# Fitting a helical minibinder to TusB

A protein surface that mixes greasy side chains with charged ones poses a chemical problem: a binder must cover the former without stranding the latter away from water or a suitable partner. Here that surface belongs to TusB, a sulfurtransferase complex subunit from Simiduia.

The target sequence: MTTLHIVSKSLANADVQIALVTAQKKDAIVLIGDAVYALFDKSTIETKAKIFALSPDLNARGLDISTDTIQTIVELVDYAGFVKLTESHHPIVSWY

The starting minibinder, 81 residues long: SELREEIRWYEDNLEFYRQLIEYMEDQLRRSKDSPDYPEIKASYDEARELIRRRMEKTREELERLRRELREEERRRRRERR

This is the structural model for those sequences.
Amino acid sequence: MTTLHIVSKSLANADVQIALVTAQKKDAIVLIGDAVYALFDKSTIETKAKIFALSPDLNARGLDISTDTIQTIVELVDYAGFVKLTESHHPIVSWY
Amino acid sequence: SELREEIRWYEDNLEFYRQLIEYMEDQLRRSKDSPDYPEIKASYDEARELIRRRMEKTREELERLRRELREEERRRRRERR
Repeated sequence: MTTLHIVSKSLANADVQIALVTAQKKDAIVLIGDAVYALFDKSTIETKAKIFALSPDLNARGLDISTDTIQTIVELVDYAGFVKLTESHHPIVSWY
Repeated sequence: SELREEIRWYEDNLEFYRQLIEYMEDQLRRSKDSPDYPEIKASYDEARELIRRRMEKTREELERLRRELREEERRRRRERR
């Protein structure tokens, strides 16, 4: 089982934190919407899963991580990449 | 039943992709003044086509499963007589 967690609310939220700590290495977390702000507070990001962030949502907020070391633990995806993640993972769990 | 559960799973997937399209369209509208808009739009167009194909295959599978459910229900009715 390779779960995709779609997170659009604060990573400080208790339910989101439970999802992060219980996620397995083969699982994926994709940060969308306001959750992309978590990239600027690494203390909320502690998980075994691969972490993705939706680059259009960073762009819409004027956020740029091109020179940030967070890139060592997060991969940016565009809209098409996001859809490909939803095709390659089951189940999909949303945290709105 | 197992068949009904499988059908619901496919129905939930269709609803998920419908909601995803709405989310992306809303975000695209918020990005219309971005200097990167042409690139964002191109990525959206590719995403939309991927979703269209996925939903089409999902609808085809749903039709097959619904036919199977109707046949199973007819068979069980005959067996009760």

All structures and binding effects here are computational predictions, with no experimental measurements behind them. Each design mutates the binder and is compared with the parent sequence, the best one so far.

## Helix 2 and the target's Ala80–Lys84 stretch

What does E46R do on the binder's second helix? It is predicted to diminish binding sharply. Glu46 packs against the target's Ala80 and forms a salt bridge with its Lys84. Arginine would face that lysine with another positive charge, a likely reason why no reliable pose emerges.

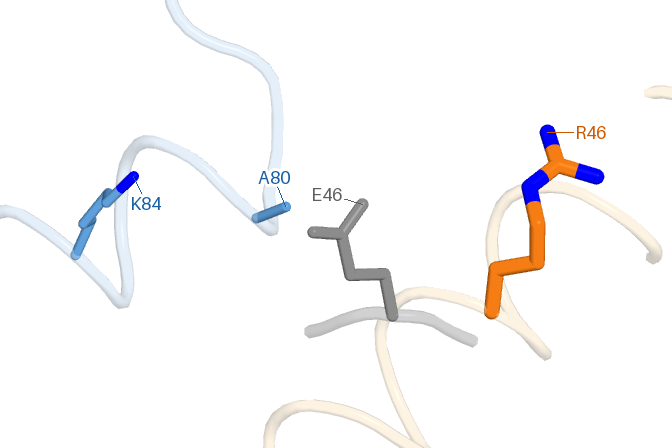
E46R near the target's Ala80 and Lys84, with the old side chain gray, the new one orange and target residues blue. Each close-up shows one of several predicted models, with close polar atoms joined by dashes; only those that persist from model to model count as bonds in the text.

How do I40W and E46P fare together? The design ranks far worse. Ile40 normally rests on the target's Pro56 and Tyr79, where tryptophan may be too bulky, while proline removes the acid at 46 and tends to disrupt helices. The binder cannot be placed confidently, and either mutation could be responsible.

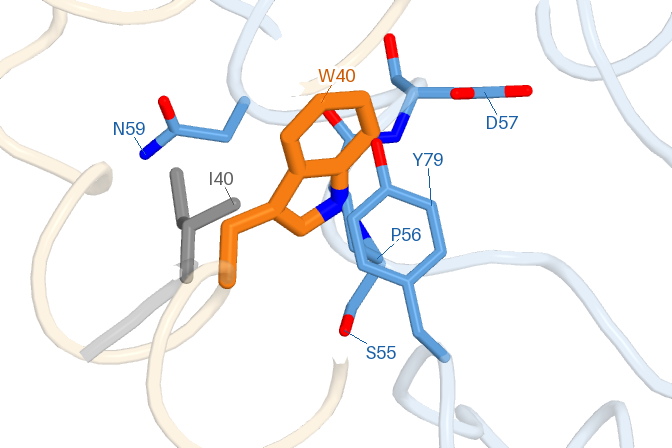
I40W, laid onto the earlier design's pose, near the target's Pro56 and Tyr79.

What about L50G, further along the helix? Predicted affinity decreases steeply. Leu50 covers the target's Ala80, Val83 and Lys84, whereas glycine only grazes Val83. Contacts rearrange elsewhere too, and the binder's Tyr17 and Ser43 each lose a hydrogen bond. Leucine's nonpolar bulk probably helps seat the helix.

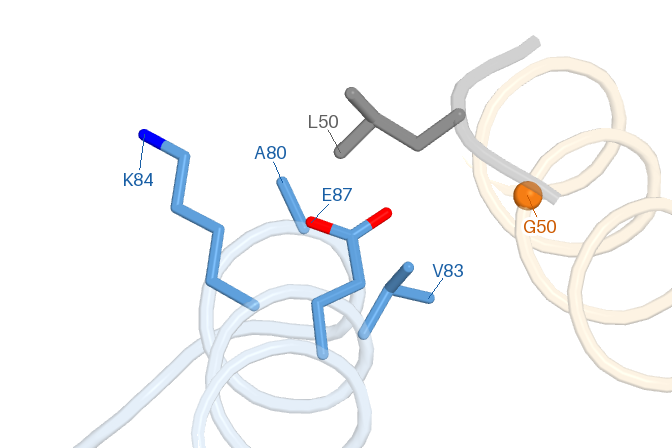
L50G beside the target's Ala80, Val83, Lys84 and Glu87.

What happens with a small, uncharged side chain, as in E46A? The predicted effect is negative. Alanine keeps neither contact with the target's Ala80 and Lys84, the pose shifts, and the binder's Ser43 lets go of target Asp78. Glutamate thus seems to contribute something beyond avoiding repulsion.

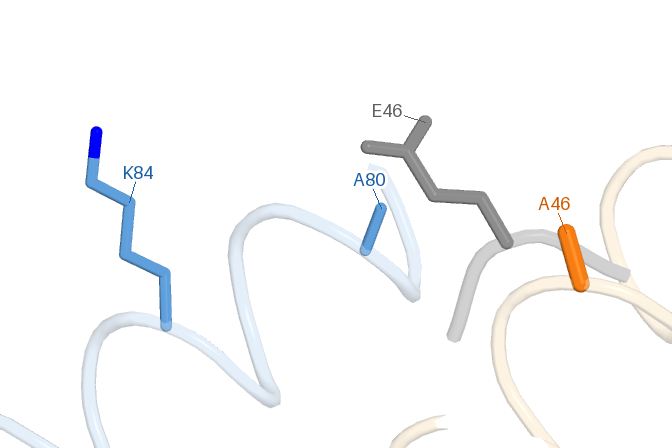
E46A near the target's Ala80 and Lys84.

## Both helices around the target's Val83 and Thr86

How does F16H on helix 1 combine with R54V on helix 2? The pair is predicted to be highly deleterious. Phe16 sits against the target's Ile6, Thr86 and Ile92, and Arg54 lies along its Glu87. Histidine is more polar than phenylalanine and valine much shorter than arginine, but without a dependable pose or separate tests, their effects cannot be untangled.

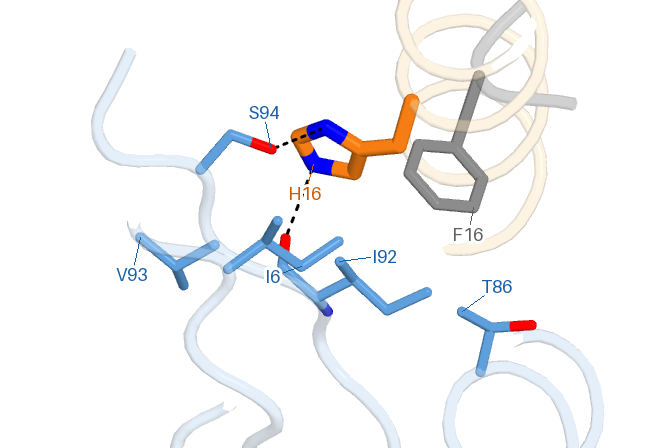
F16H among the target's Ile6, Thr86 and Ile92.

And E46K with L50F? This design ranks worse. Lysine loses the salt bridge to target Lys84, while phenylalanine keeps the target's Ala80 and Val83 but gives up Lys84. In the shifted pose, the binder's Tyr17 moves its hydrogen bond from target Thr86 to Glu87, and Ser43 leaves target Asp78. Both mutations may contribute.

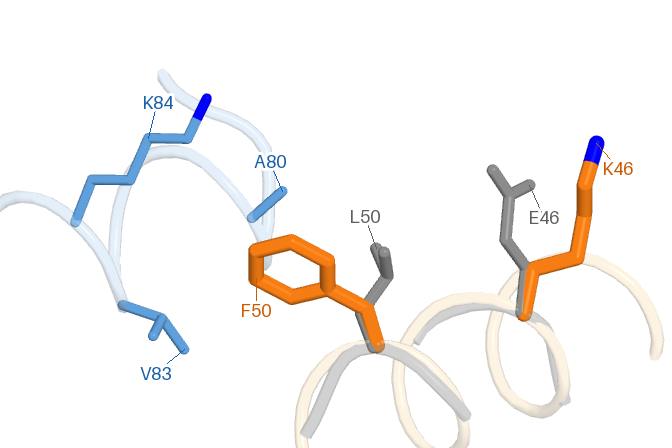
L50F and E46K near the target's Ala80, Val83 and Lys84, with the old binder laid onto the new pose.

## The target's His90 and Asp78

What follows from W9D, early in helix 1? It is predicted to boost binding, and the design becomes the parent sequence. Trp9 leans on the target's His90, while aspartate makes no lasting contact. That packing appears dispensable, though the contacts do not explain the gain.

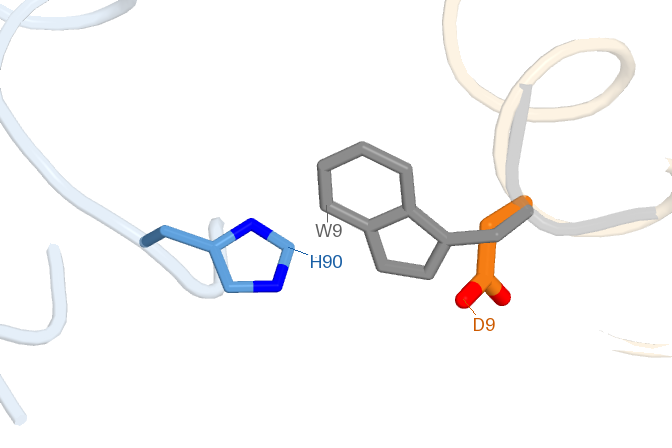
W9D beside the target's His90.

What does S43A change on helix 2? Predicted affinity falls drastically. Ser43 hydrogen-bonds to the target's Asp78 and to the backbone of its Tyr79 and Ala80. Alanine lacks only the hydroxyl, yet no convincing pose remains, suggesting that this small polar group anchors the helix.

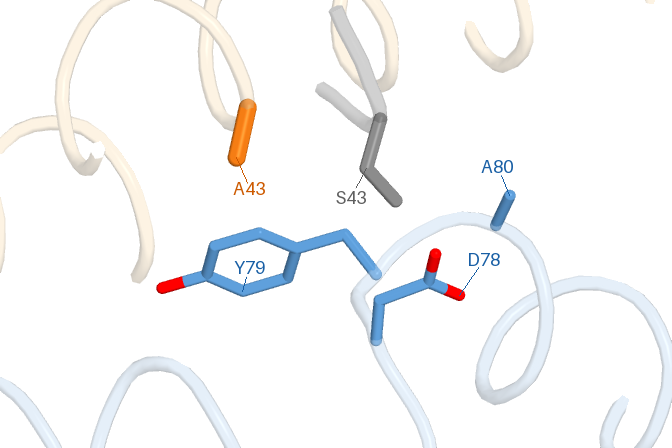
S43A at the target's Asp78, Tyr79 and Ala80.

## Nonpolar contacts and the length of helix 1

How does L50F do by itself? The predicted effect is strongly negative. In this parent, Leu50 packs on the target's Val83 and Lys84; with phenylalanine, the placement becomes uncertain. Since glycine also fares poorly, the site seems to select for size and shape as well as greasiness.

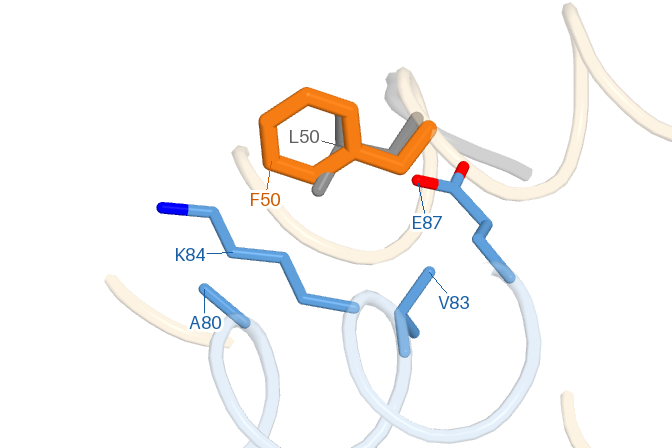
L50F facing the target's Ala80, Val83, Lys84 and Glu87.

What comes of F16S? It ranks much worse, with no trustworthy pose. A small, polar serine presumably cannot replace the ring that covers the target's Ile6, Thr86 and Ile92.

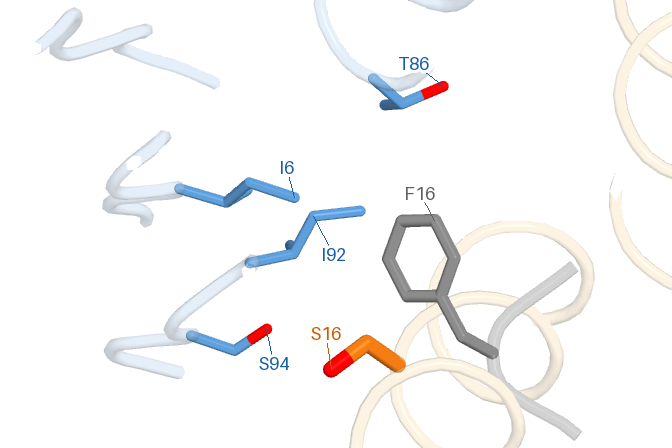
F16S near the target's Ile6, Thr86, Ile92 and Ser94.

What about F16Y, which keeps the ring? This mutation is predicted to diminish binding greatly, again leaving the pose unresolved. Tyrosine adds a hydroxyl, which may crowd the target's Ile6 and Ile92 or be buried without a partner. Like serine and histidine, it brings polarity to a largely nonpolar spot.

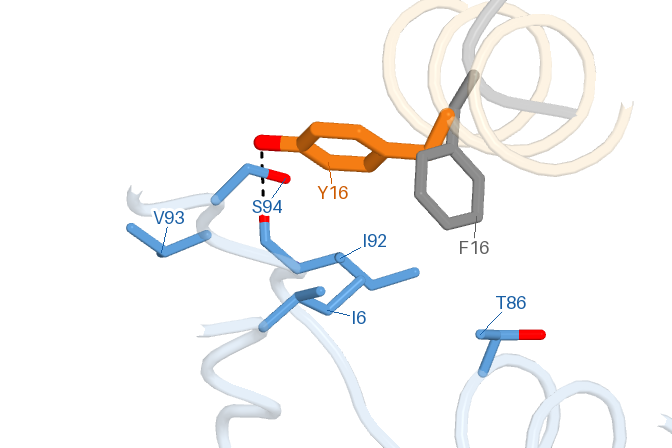
F16Y against the target's Ile6, Thr86 and Ile92.

What does the charge reversal E25R do on helix 1? Predicted affinity increases, so Arg25 joins Asp9 in the parent sequence. Neither glutamate nor arginine touches the target consistently, but the neighboring Met24 gains packing on target Val83. Any benefit is probably indirect.

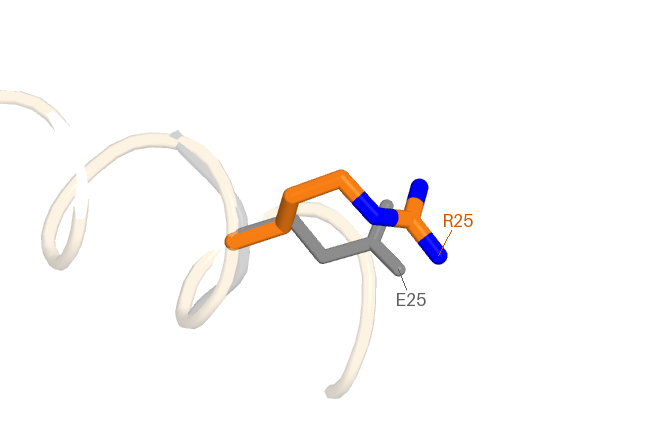
E25R, with no target residue close enough to draw.

How does F16Y fare in this new parent? Once more it is predicted to be severely deleterious. A well-defined pose with Phe16 on the target's Ile6, Thr86 and Ile92 gives way to an uncertain one, reinforcing the inference that the hydroxyl does not fit.

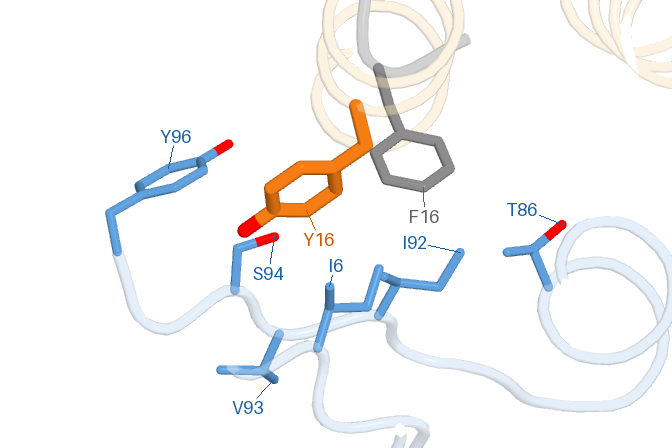
F16Y near the target's Ile6, Thr86, Ile92 and Tyr96.

What about shortening an amide with Q19N? It is predicted to be neutral, and the parent stays. Gln19 only brushes the target's Tyr96, and asparagine makes no persistent contact. The binder's Arg54 also loses its packing on target Glu87, with little apparent cost.

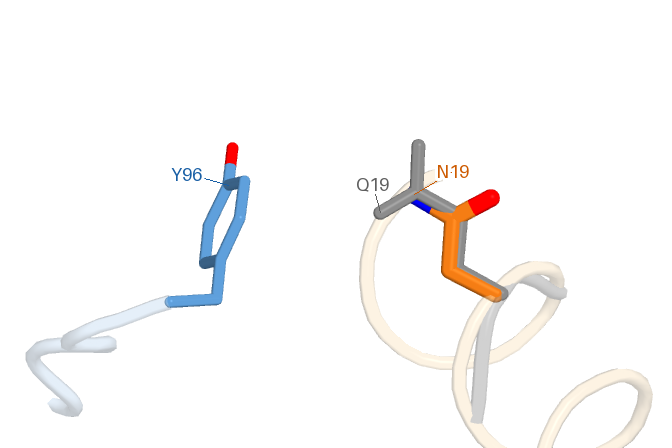
Q19N near the target's Tyr96.

## Around the target's Asp57 and Tyr79

What happens when Y23K on helix 1 accompanies S43A? The design ranks far worse. Tyr23 packs on the target's Ile32 and hydrogen-bonds to its Asp57 and Gly33 backbone. Lysine instead forms a salt bridge with Asp57 and rests on target Tyr79, while Ala43 loses the serine's contacts and the pose shifts. S43A alone carries a heavy predicted cost, so lysine's own effect is unclear.

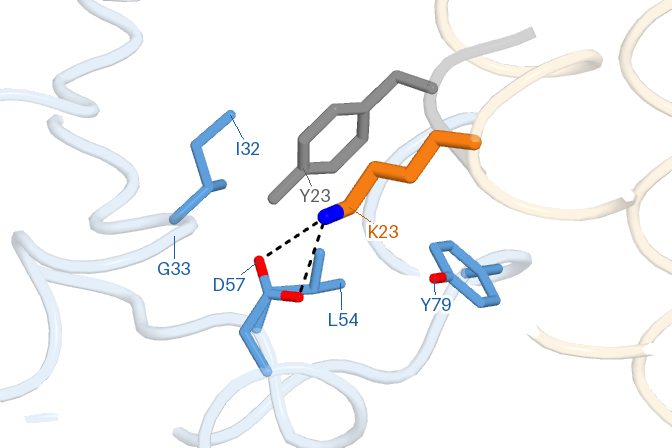
Y23K among the target's Ile32, Gly33, Asp57 and Tyr79.

How does Q27D on helix 1 work alongside E46R? Predicted affinity decreases markedly. Gln27 only skims the target's Asp57, Arg61 and Tyr79; aspartate packs against Tyr79 and hydrogen-bonds to it, though near the like-charged Asp57. Arg46 trades the salt bridge with target Lys84 for one with Asp78, and the binder's Arg54 loses its bridge to target Glu87. Given its result alone, E46R is the likelier cause.

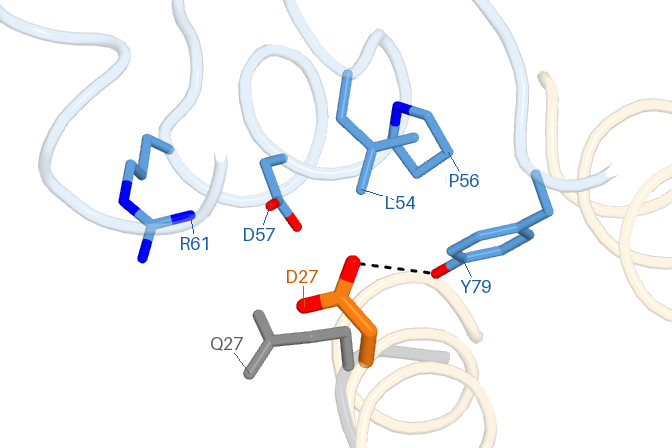
Q27D near the target's Asp57, Arg61 and Tyr79.

And Q27D with Y44F on helix 2? The combination is predicted to be beneficial, and both mutations are kept. Asp27 again engages the target's Tyr79 despite the nearby Asp57, while Phe44 packs on Tyr79 as the tyrosine does. The added contacts may outweigh the repulsion, but neither mutation is tested alone, so neither can claim the gain.

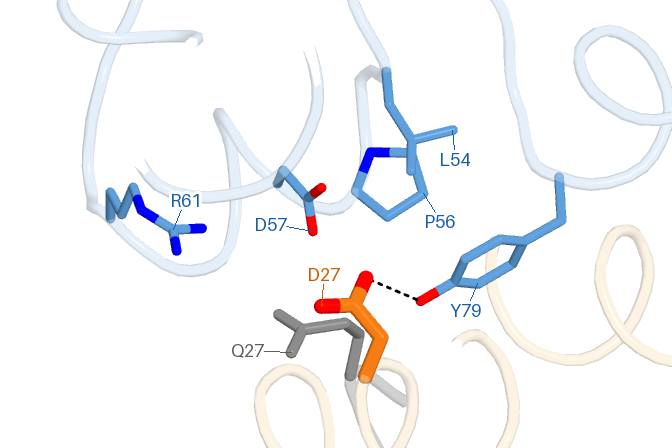
Q27D beside the target's Pro56, Asp57, Arg61 and Tyr79.

## What TusB asks of a binder

The best design carries W9D, E25R, Q27D and Y44F. It ranks far better than the start and has a confidently predicted interface.

Its sequence: SELREEIRDYEDNLEFYRQLIEYMRDDLRRSKDSPDYPEIKASFDEARELIRRRMEKTREELERLRRELREEERRRRRERR

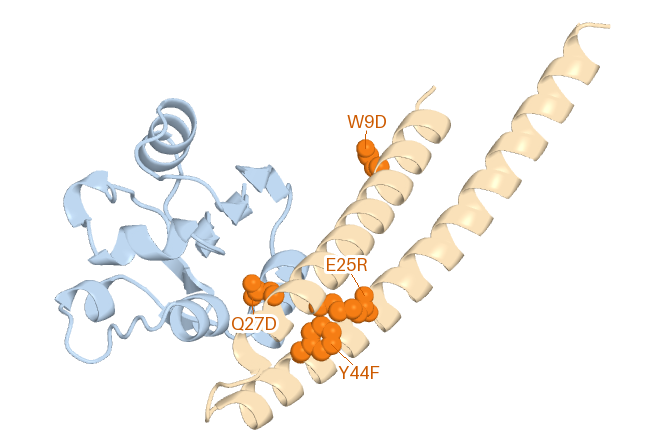
The final complex, with the target pale blue, the binder pale orange and side chains that differ from the start as orange spheres.

The predictions favor a well-fitted nonpolar core: phenylalanine at binder position 16 against the target's Ile6, Thr86 and Ile92, and leucine at 50 over its Val83. Beside that core, they favor a serine hydroxyl at 43 for the target's Asp78 and adjacent backbone, and glutamate at 46 for its Lys84.

The binder's Met24, Asp27, Ile40, Phe44 and Ala47 gather around target Tyr79, while its Tyr17 and Tyr23 hydrogen-bond to target Thr86 and Asp57, respectively. These contacts appear in the model, but their individual worth is untested. Binder positions 9, 19 and 25 seem to need no direct contact.

The predictions argue against polar groups at 16, glycine or phenylalanine at 50, removing the hydroxyl at 43, and replacing the acid at 46, even when the replacement finds a salt bridge of its own.